# Reading a nanobody interface with a DsrE family protein

The target is a DsrE family protein from Micrococcales: MSEQNKIAVVIYEPASGDISRVYRGLKTAAEFVEAGDDVAIVFDGSGVEALAALTDTSNPLHALLTSLKDDVRGACAYCATGHKVKDQLVAGGWPLLDQAAGEASIRDLVNEGRQVLNY

The starting binder is a nanobody, numbered sequentially along its chain: EVQLVESGGGVVQPGRSLRLSCAASGFDFSIRVMHWVRQAPGKGLEWIGNISYSGRTNYNPSLKSLVTISRDDSTNTLYLQMNSLRAEDTAIYYCAKRKAGRTLSILNPESFYWGKGTLVTVSS

Modelled complex:
Amino acid sequence: MSEQNKIAVVIYEPASGDISRVYRGLKTAAEFVEAGDDVAIVFDGSGVEALAALTDTSNPLHALLTSLKDDVRGACAYCATGHKVKDQLVAGGWPLLDQAAGEASIRDLVNEGRQVLNY
Amino acid sequence: EVQLVESGGGVVQPGRSLRLSCAASGFDFSIRVMHWVRQAPGKGLEWIGNISYSGRTNYNPSLKSLVTISRDDSTNTLYLQMNSLRAEDTAIYYCAKRKAGRTLSILNPESFYWGKGTLVTVSS
Repeated sequence: MSEQNKIAVVIYEPASGDISRVYRGLKTAAEFVEAGDDVAIVFDGSGVEALAALTDTSNPLHALLTSLKDDVRGACAYCATGHKVKDQLVAGGWPLLDQAAGEASIRDLVNEGRQVLNY
Repeated sequence: EVQLVESGGGVVQPGRSLRLSCAASGFDFSIRVMHWVRQAPGKGLEWIGNISYSGRTNYNPSLKSLVTISRDDSTNTLYLQMNSLRAEDTAIYYCAKRKAGRTLSILNPESFYWGKGTLVTVSS
């Protein structure tokens, strides 16, 4: 285990934006997961809307998100409230992250020794 | 509730092979990474390997030549094939599933759901 990569994939792209960018973030996370690496996925900012949209079973990325559910650390709590998706994310079993004064802590990801990839 | 039940352990002679099984329930097994871990008497947890939902396997380099992990998604069953068993392979063998949002490090056992384990004793 000491030689595995440690990465974070942070998704900022909203559901209404470029869905291909959300796809690339999730596919990159999957590539590292398949290689046995330590992956944390965080939905931050407007990206909390992408997580909410992808919980819909009709979304073409739903299956990909579902396969990565154990690798999702969570979504920014403050952002989820502001984007009005908090209840939907909690109902879907997604953790809400509040370590940085109510927001997701990117610094925690860096302190864990992770390379951070932003989408 | 996640449930993991290992079976197939027992006493075997050195040089023999043994296949362990893990019956999984309470989650969608077909889309989850599954792990095998062992704990020899008086030792810490030792990660054996994992198998992804695509069937790709990753192994502890020190055990790679001795073990094969496989899965049968139609029966929600995880397998560990062990060959050429030695006395040092005596251990309790666990299957494990990571809890969502947790680090992969086996050094934090609270990050995983664990089975009850199955004892393998290699008597020489």

Every structure here is computed, and every verdict on binding is a prediction drawn from a modelled interface, with nothing measured.

## The binder's CDR2 and CDR3 loops

Can we order Y53P, a substitution in CDR2, without worrying about losing binding? No, predicted binding drops. Neither the starting design nor this mutant has a reliable placement on the target, so contacts cannot explain the difference. Proline removes an aromatic ring and restricts the backbone, and either might matter. The starting design remains the incumbent, our best so far.

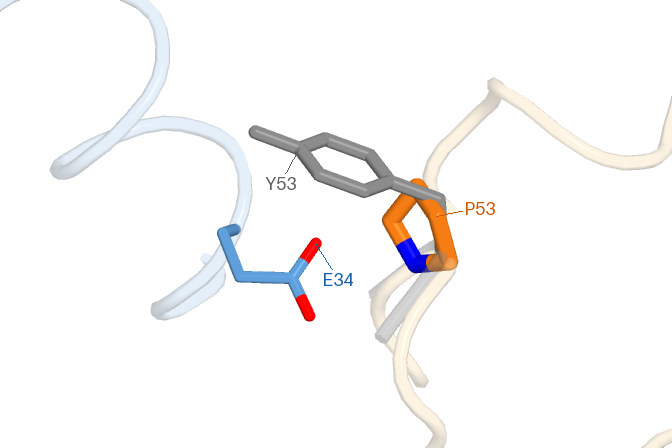
Y53P near target Glu34, with the old binder laid onto the new pose, the old side chain in gray, the new one in orange and the target residue in blue. Here and below, any dashes link polar atoms that lie close in one sampled model; a bond that most other predictions lack is treated as absent in the text.

Could L104Y, in CDR3, give the binder a tighter hold? No, the modelled hold is looser. Tyrosine replaces a branched hydrocarbon with a larger ring bearing a hydroxyl, which may be harder to accommodate. With the pose uncertain both before and after, that is only a guess. Leu104 stays.

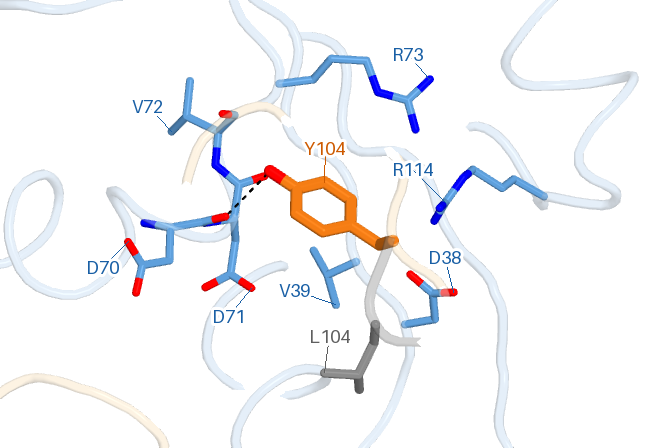
L104Y, with target residues including Asp38, Asp70, Asp71 and Arg73.

Is the interaction likely to be reinforced by A100Q, also in CDR3? Yes, the predicted gain is large, and the binder now settles into a credible pose. Its Gln100 rests against target Lys69 and Asp70 and forms a hydrogen bond to the backbone of target Val72. Alanine's methyl group has neither the reach nor the polarity for that bond, so the amide plausibly helps fix the loop in place. This mutant becomes the incumbent.

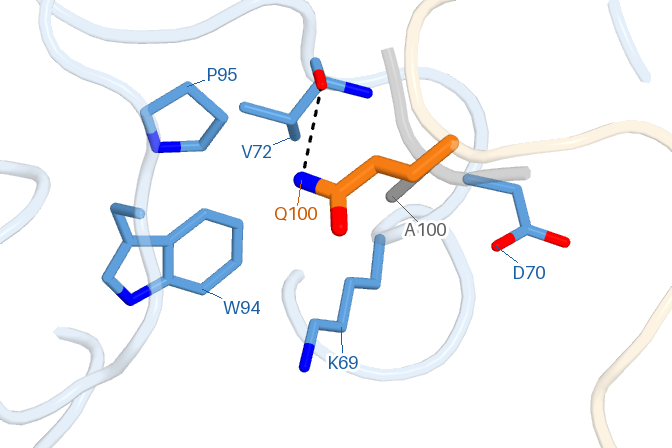
A100Q among target Lys69, Asp70, Val72, Trp94 and Pro95.

## Around target Glu34, Ser67 and Asp70

Would the R56V mutant, altered in CDR2, bind more weakly than the incumbent, or more strongly? Probably neither, as the predictions are roughly equal. Binder Arg56 lies against target Glu34 and Ala35 and hydrogen-bonds to the Glu34 backbone. Valine retains only the packing against Glu34. Since losing both the charge and the bond costs so little, they seem dispensable here. With no gain to adopt, we keep Arg56.

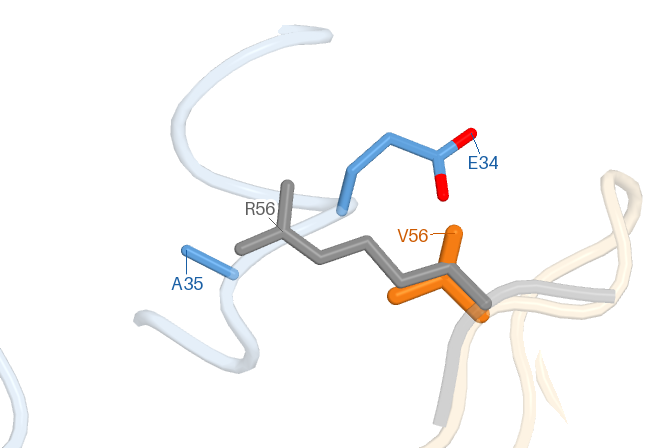
R56V beside target Glu34 and Ala35.

Is R32I, in CDR1, safe to order if we want to preserve binding? No, binding is expected to fall sharply. Binder Arg32 makes a salt bridge with target Asp70, packs against it, and hydrogen-bonds to the backbone of target Thr66. Isoleucine only grazes Asp70. A shorter, nonpolar side chain can satisfy neither a carboxylate nor a backbone carbonyl, which probably accounts for the loss. Arg32 is retained.

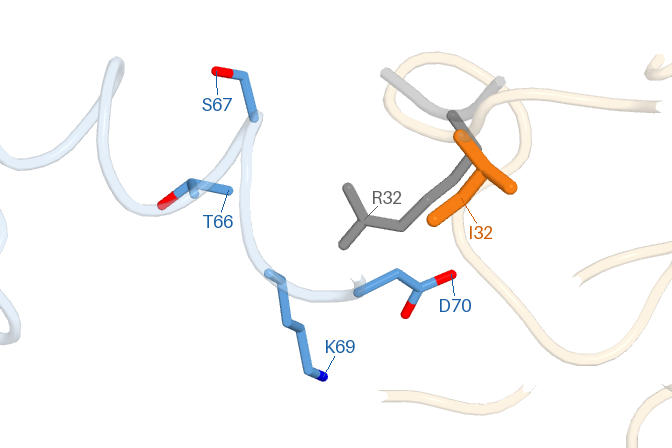
R32I with target Thr66, Ser67, Lys69 and Asp70.

Could Y53H tighten the grip of CDR2? No, the predicted hold stays similar. Binder Tyr53 leans on target Ser67 and hydrogen-bonds to it, whereas the smaller histidine just brushes target Glu34 and Ser67. We can infer that the tyrosine's bond carries little weight, perhaps because water can serve the serine about as well. The incumbent is unchanged.

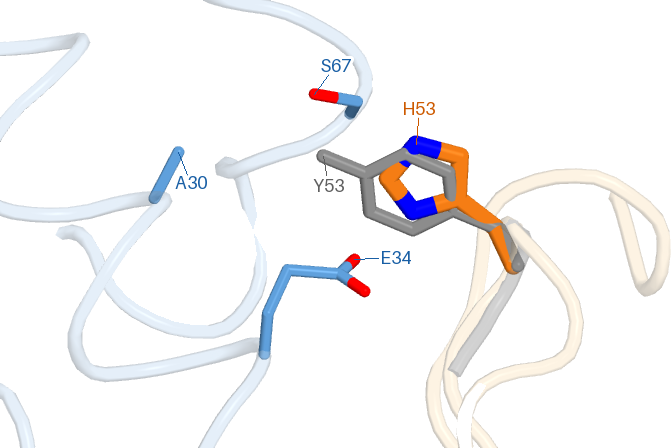
Y53H near target Ala30, Glu34 and Ser67.

## CDR3 and its neighbouring loops

Should we expect L107G, in CDR3, to reinforce the interaction? Yes, the computed interaction improves. Neither leucine nor glycine at this position keeps a lasting contact with the target, but elsewhere in the loop Gln100 gains packing against target Pro95. Glycine removes bulk and allows more backbone conformations, so it may let CDR3 seat itself more comfortably. Gly107 joins Gln100 in the new incumbent.

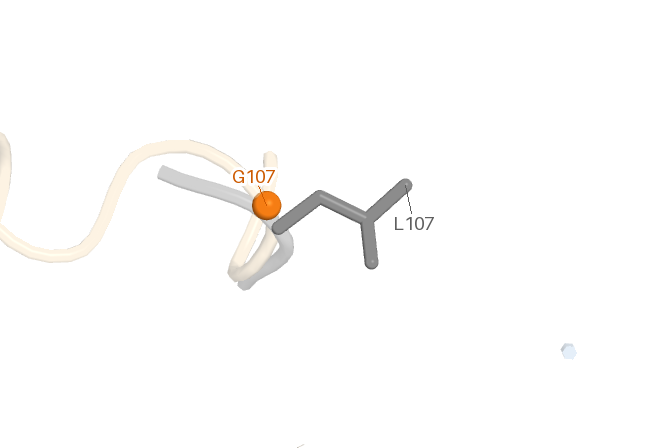
L107G, with no target residue close enough to be drawn.

Would Q100M make this binder weaker or stronger? Weaker, according to the prediction. Methionine preserves the glutamine's packing against target Lys69, Asp70 and Pro95 and adds Trp94, while binder Arg32 regains packing against Asp70. What disappears is the hydrogen bond to the backbone of target Val72, which methionine's side chain cannot make. That bond appears to be worth more than the added packing, and Gln100 stays.

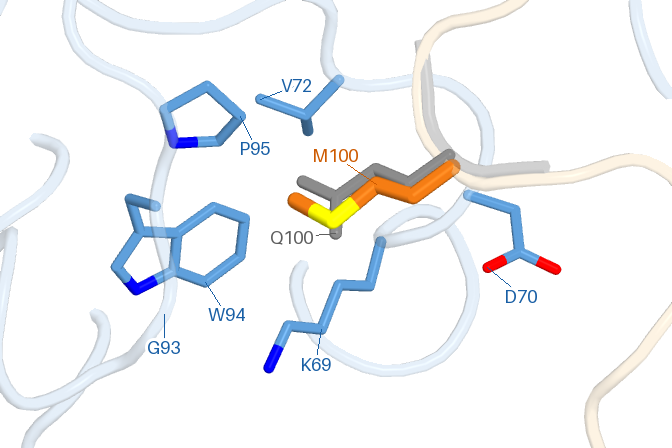
Q100M with target residues including Asp70, Val72, Trp94 and Pro95.

Can we order R32N, a polar substitution in CDR1, and count on keeping binding? No, a large drop is predicted. The arginine's salt bridge to target Asp70 and its bond to the target's Thr66 backbone both vanish, leaving asparagine in glancing contact with Asp70. Asparagine can donate hydrogen bonds, but it is short and neutral, so polarity alone seems insufficient. We keep the arginine.

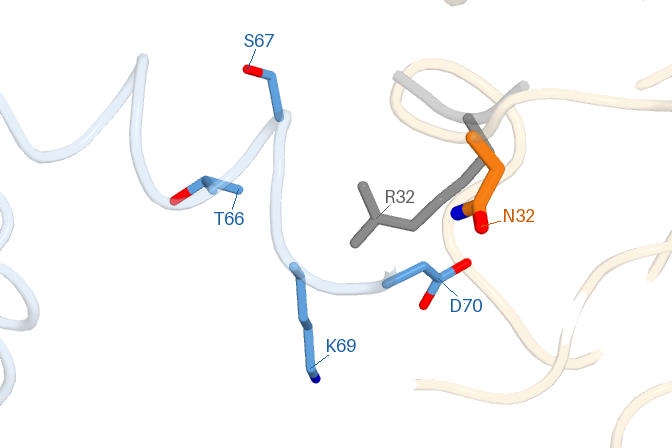
R32N beside target Thr66, Ser67, Lys69 and Asp70.

Might R98E, in CDR3, give a firmer hold? No, the modelled hold is far looser. Binder Arg98 hydrogen-bonds to the backbone of target Asp70 and lies against target Asp71, forming a salt bridge with it. With glutamate, the binder no longer has a dependable pose. The likely cause is repulsion, since a negative charge now occupies a position that faced adjacent aspartates. The mutant is set aside.

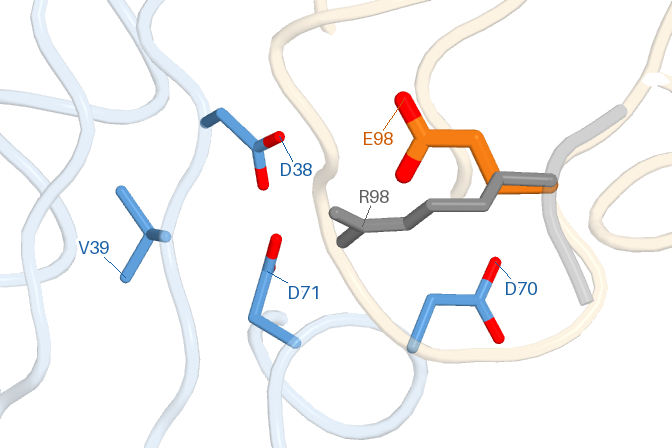
R98E, with the mutant laid onto the earlier design's pose, near target Asp38, Val39, Asp70 and Asp71.

Is S52N, in CDR2, likely to strengthen the interaction? No, it is predicted to undermine it severely. Binder Ser52 hydrogen-bonds to target Glu34, and so does the asparagine that replaces it, so the contacts do not explain the result. Perhaps the larger amide makes its bond only at some cost to the surrounding geometry. Ser52 remains.

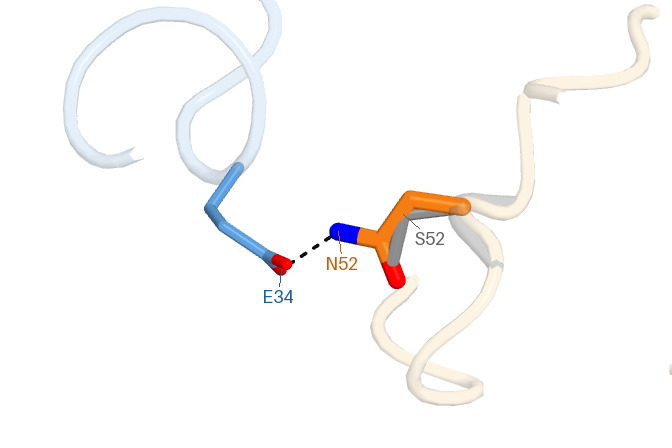
S52N next to target Glu34.

Would the CDR3 mutant Q100F bind less tightly than the incumbent, or more? Far less tightly, in the prediction. Glutamine fits against target Lys69, Asp70 and Pro95 while bonding to the Val72 backbone, but the phenylalanine mutant cannot be placed with confidence. Like methionine, phenylalanine lacks the amide, and its rigid ring may be harder to fit as well. Gln100 keeps its place.

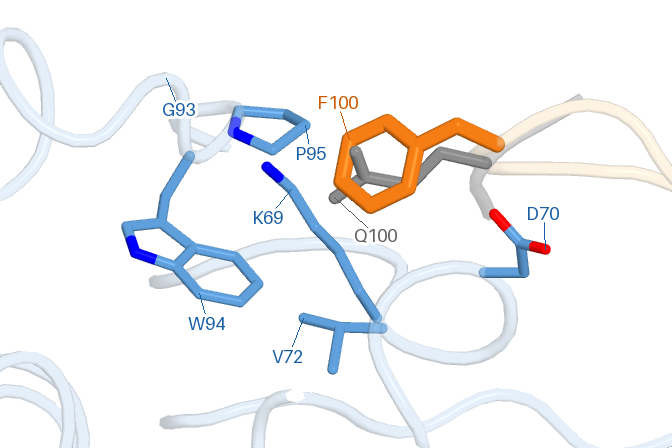
Q100F among target Lys69, Asp70, Val72, Gly93, Trp94 and Pro95.

Can G101R, at the next CDR3 position, be ordered without risk to binding? No, computed binding falls steeply. Binder Gly101 works through its main chain, hydrogen-bonding to the backbone of target Asp70 and to target Arg73. With arginine, the pose becomes uncertain. Such a close approach of backbones probably leaves little room for a side chain, and a positive charge near Arg73 could add to the trouble. Gly101 is kept.

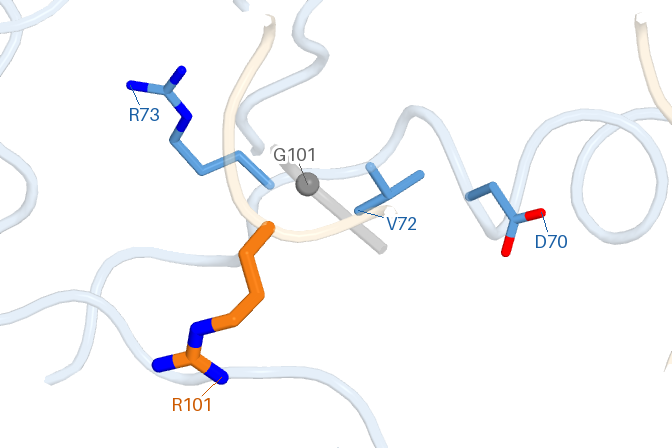
G101R with target Asp70, Val72 and Arg73.

## Side chains facing the target's helices

Could R56K give CDR2 a tighter hold on the target? No, the expected hold is much the same. Lysine preserves the arginine's hydrogen bond to the backbone of target Glu34 but gives up the packing against Glu34 and Ala35. Valine keeps some packing and loses the bond, with a similar result, so neither interaction looks essential by itself. The incumbent still carries Arg56.

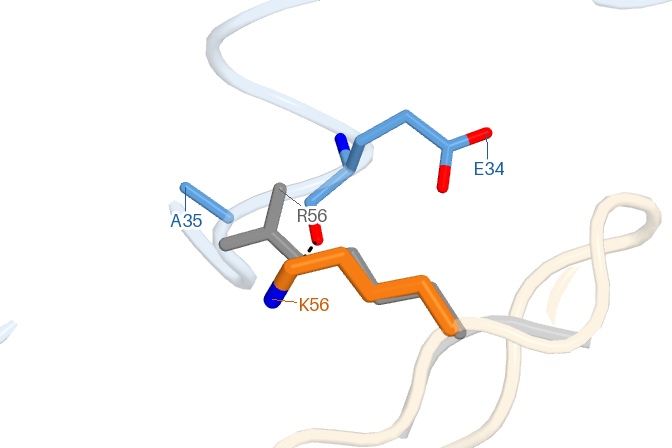
R56K near target Glu34 and Ala35.

Is the interaction likely to gain from Y53K, in the same loop? No, the prediction leaves it about as it is. In the incumbent, Tyr53 simply rests against target Ser67. Lysine maintains that contact and adds a hydrogen bond to the serine, without evident benefit. Pinning down a flexible side chain may cost about as much as the bond returns. We stay with Tyr53.

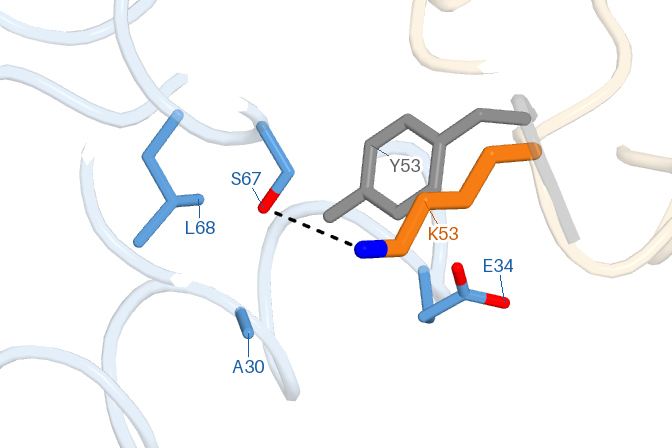
Y53K with target Ala30, Glu34, Ser67 and Leu68.

Would R32Y, in CDR1, weaken binding or strengthen it? It is predicted to weaken it greatly. Where arginine bridges to target Asp70 and bonds to the target's Thr66 backbone, tyrosine leaves the binder without a trustworthy pose. Tyrosine has length and a hydrogen-bond donor, but no positive charge. Taken with isoleucine and asparagine, it suggests a need for charge on a long, flexible arm. Arg32 stays.

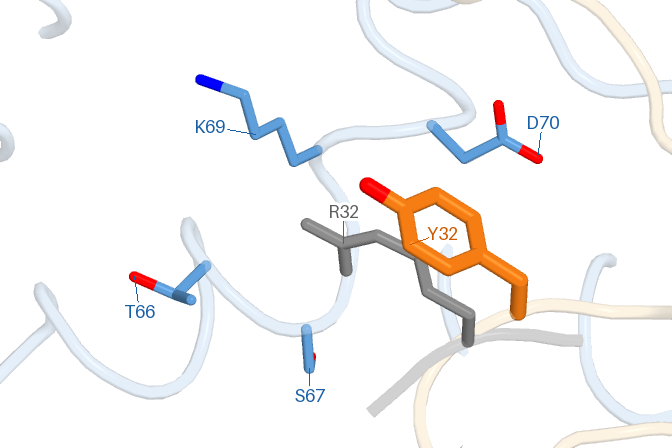
R32Y near target Thr66, Ser67, Lys69 and Asp70.

Can we order R98K, in CDR3, without fear of losing binding? Yes, predicted binding improves. Lysine keeps the arginine's hydrogen bond to the backbone of target Asp70, yet loses both the packing and the salt bridge with target Asp71. The contacts therefore do not account for the gain. A slimmer side chain may fit more easily while still offering this acidic stretch a positive charge, which would also agree with the result for glutamate. Lys98 is carried forward.

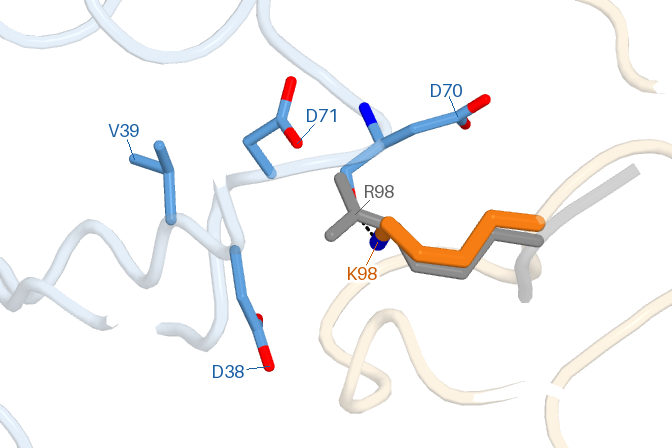
R98K beside target Asp38, Val39, Asp70 and Asp71.

## The interface as a whole

The best design of the series combines R98K, A100Q and L107G. Its interface is modelled with confidence, and it is predicted to bind far better than the start.

Its sequence is: EVQLVESGGGVVQPGRSLRLSCAASGFDFSIRVMHWVRQAPGKGLEWIGNISYSGRTNYNPSLKSLVTISRDDSTNTLYLQMNSLRAEDTAIYYCAKKKQGRTLSIGNPESFYWGKGTLVTVSS

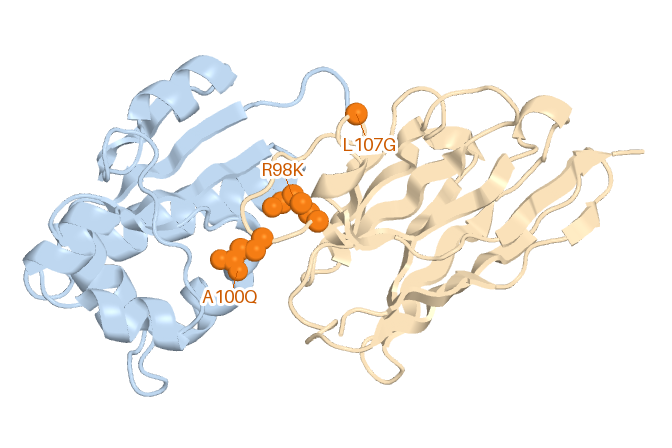
The whole final complex, with the target in pale blue, the binder in pale orange and the side chains that differ from the start as orange spheres.

What, then, does this target want from a binder? The predictions favor positive side chains and well-placed hydrogen bonds around target Asp70. Binder Arg32 and Lys97 form salt bridges with its side chain, while Lys98 and Gly101 bond to its backbone. Arginine is preferred at binder position 32, and lysine does better than arginine at 98. At 100 the choice is glutamine, whose amide reaches the backbone of target Val72. Small residues are favored at 101, where glycine sits close to the target, and at 52, where serine bonds to target Glu34. Glycine also outperforms leucine at 107, apparently by an indirect route.

Other binder residues complete the modelled interface. Leu104 lies against target Met1 and Asp38 and uses its backbone to bond to target Gln4 and Asp38. Binder Ser54 and Asn58 bond to target Glu34, binder Ile31 meets target Thr66 and Ser67, and framework Trp47 touches target Met1. These four, like Lys97, are never varied, so their importance is untested. Binder positions 53 and 56 are comparatively tolerant, accepting histidine or lysine at the former and valine or lysine at the latter.

On the binder, the predictions argue against neutral replacements for Arg32, a negative charge at 98, hydrophobic replacements for Gln100, and added bulk such as asparagine at 52, arginine at 101 or tyrosine at 104. They also disfavor proline at 53, however forgiving that position otherwise appears.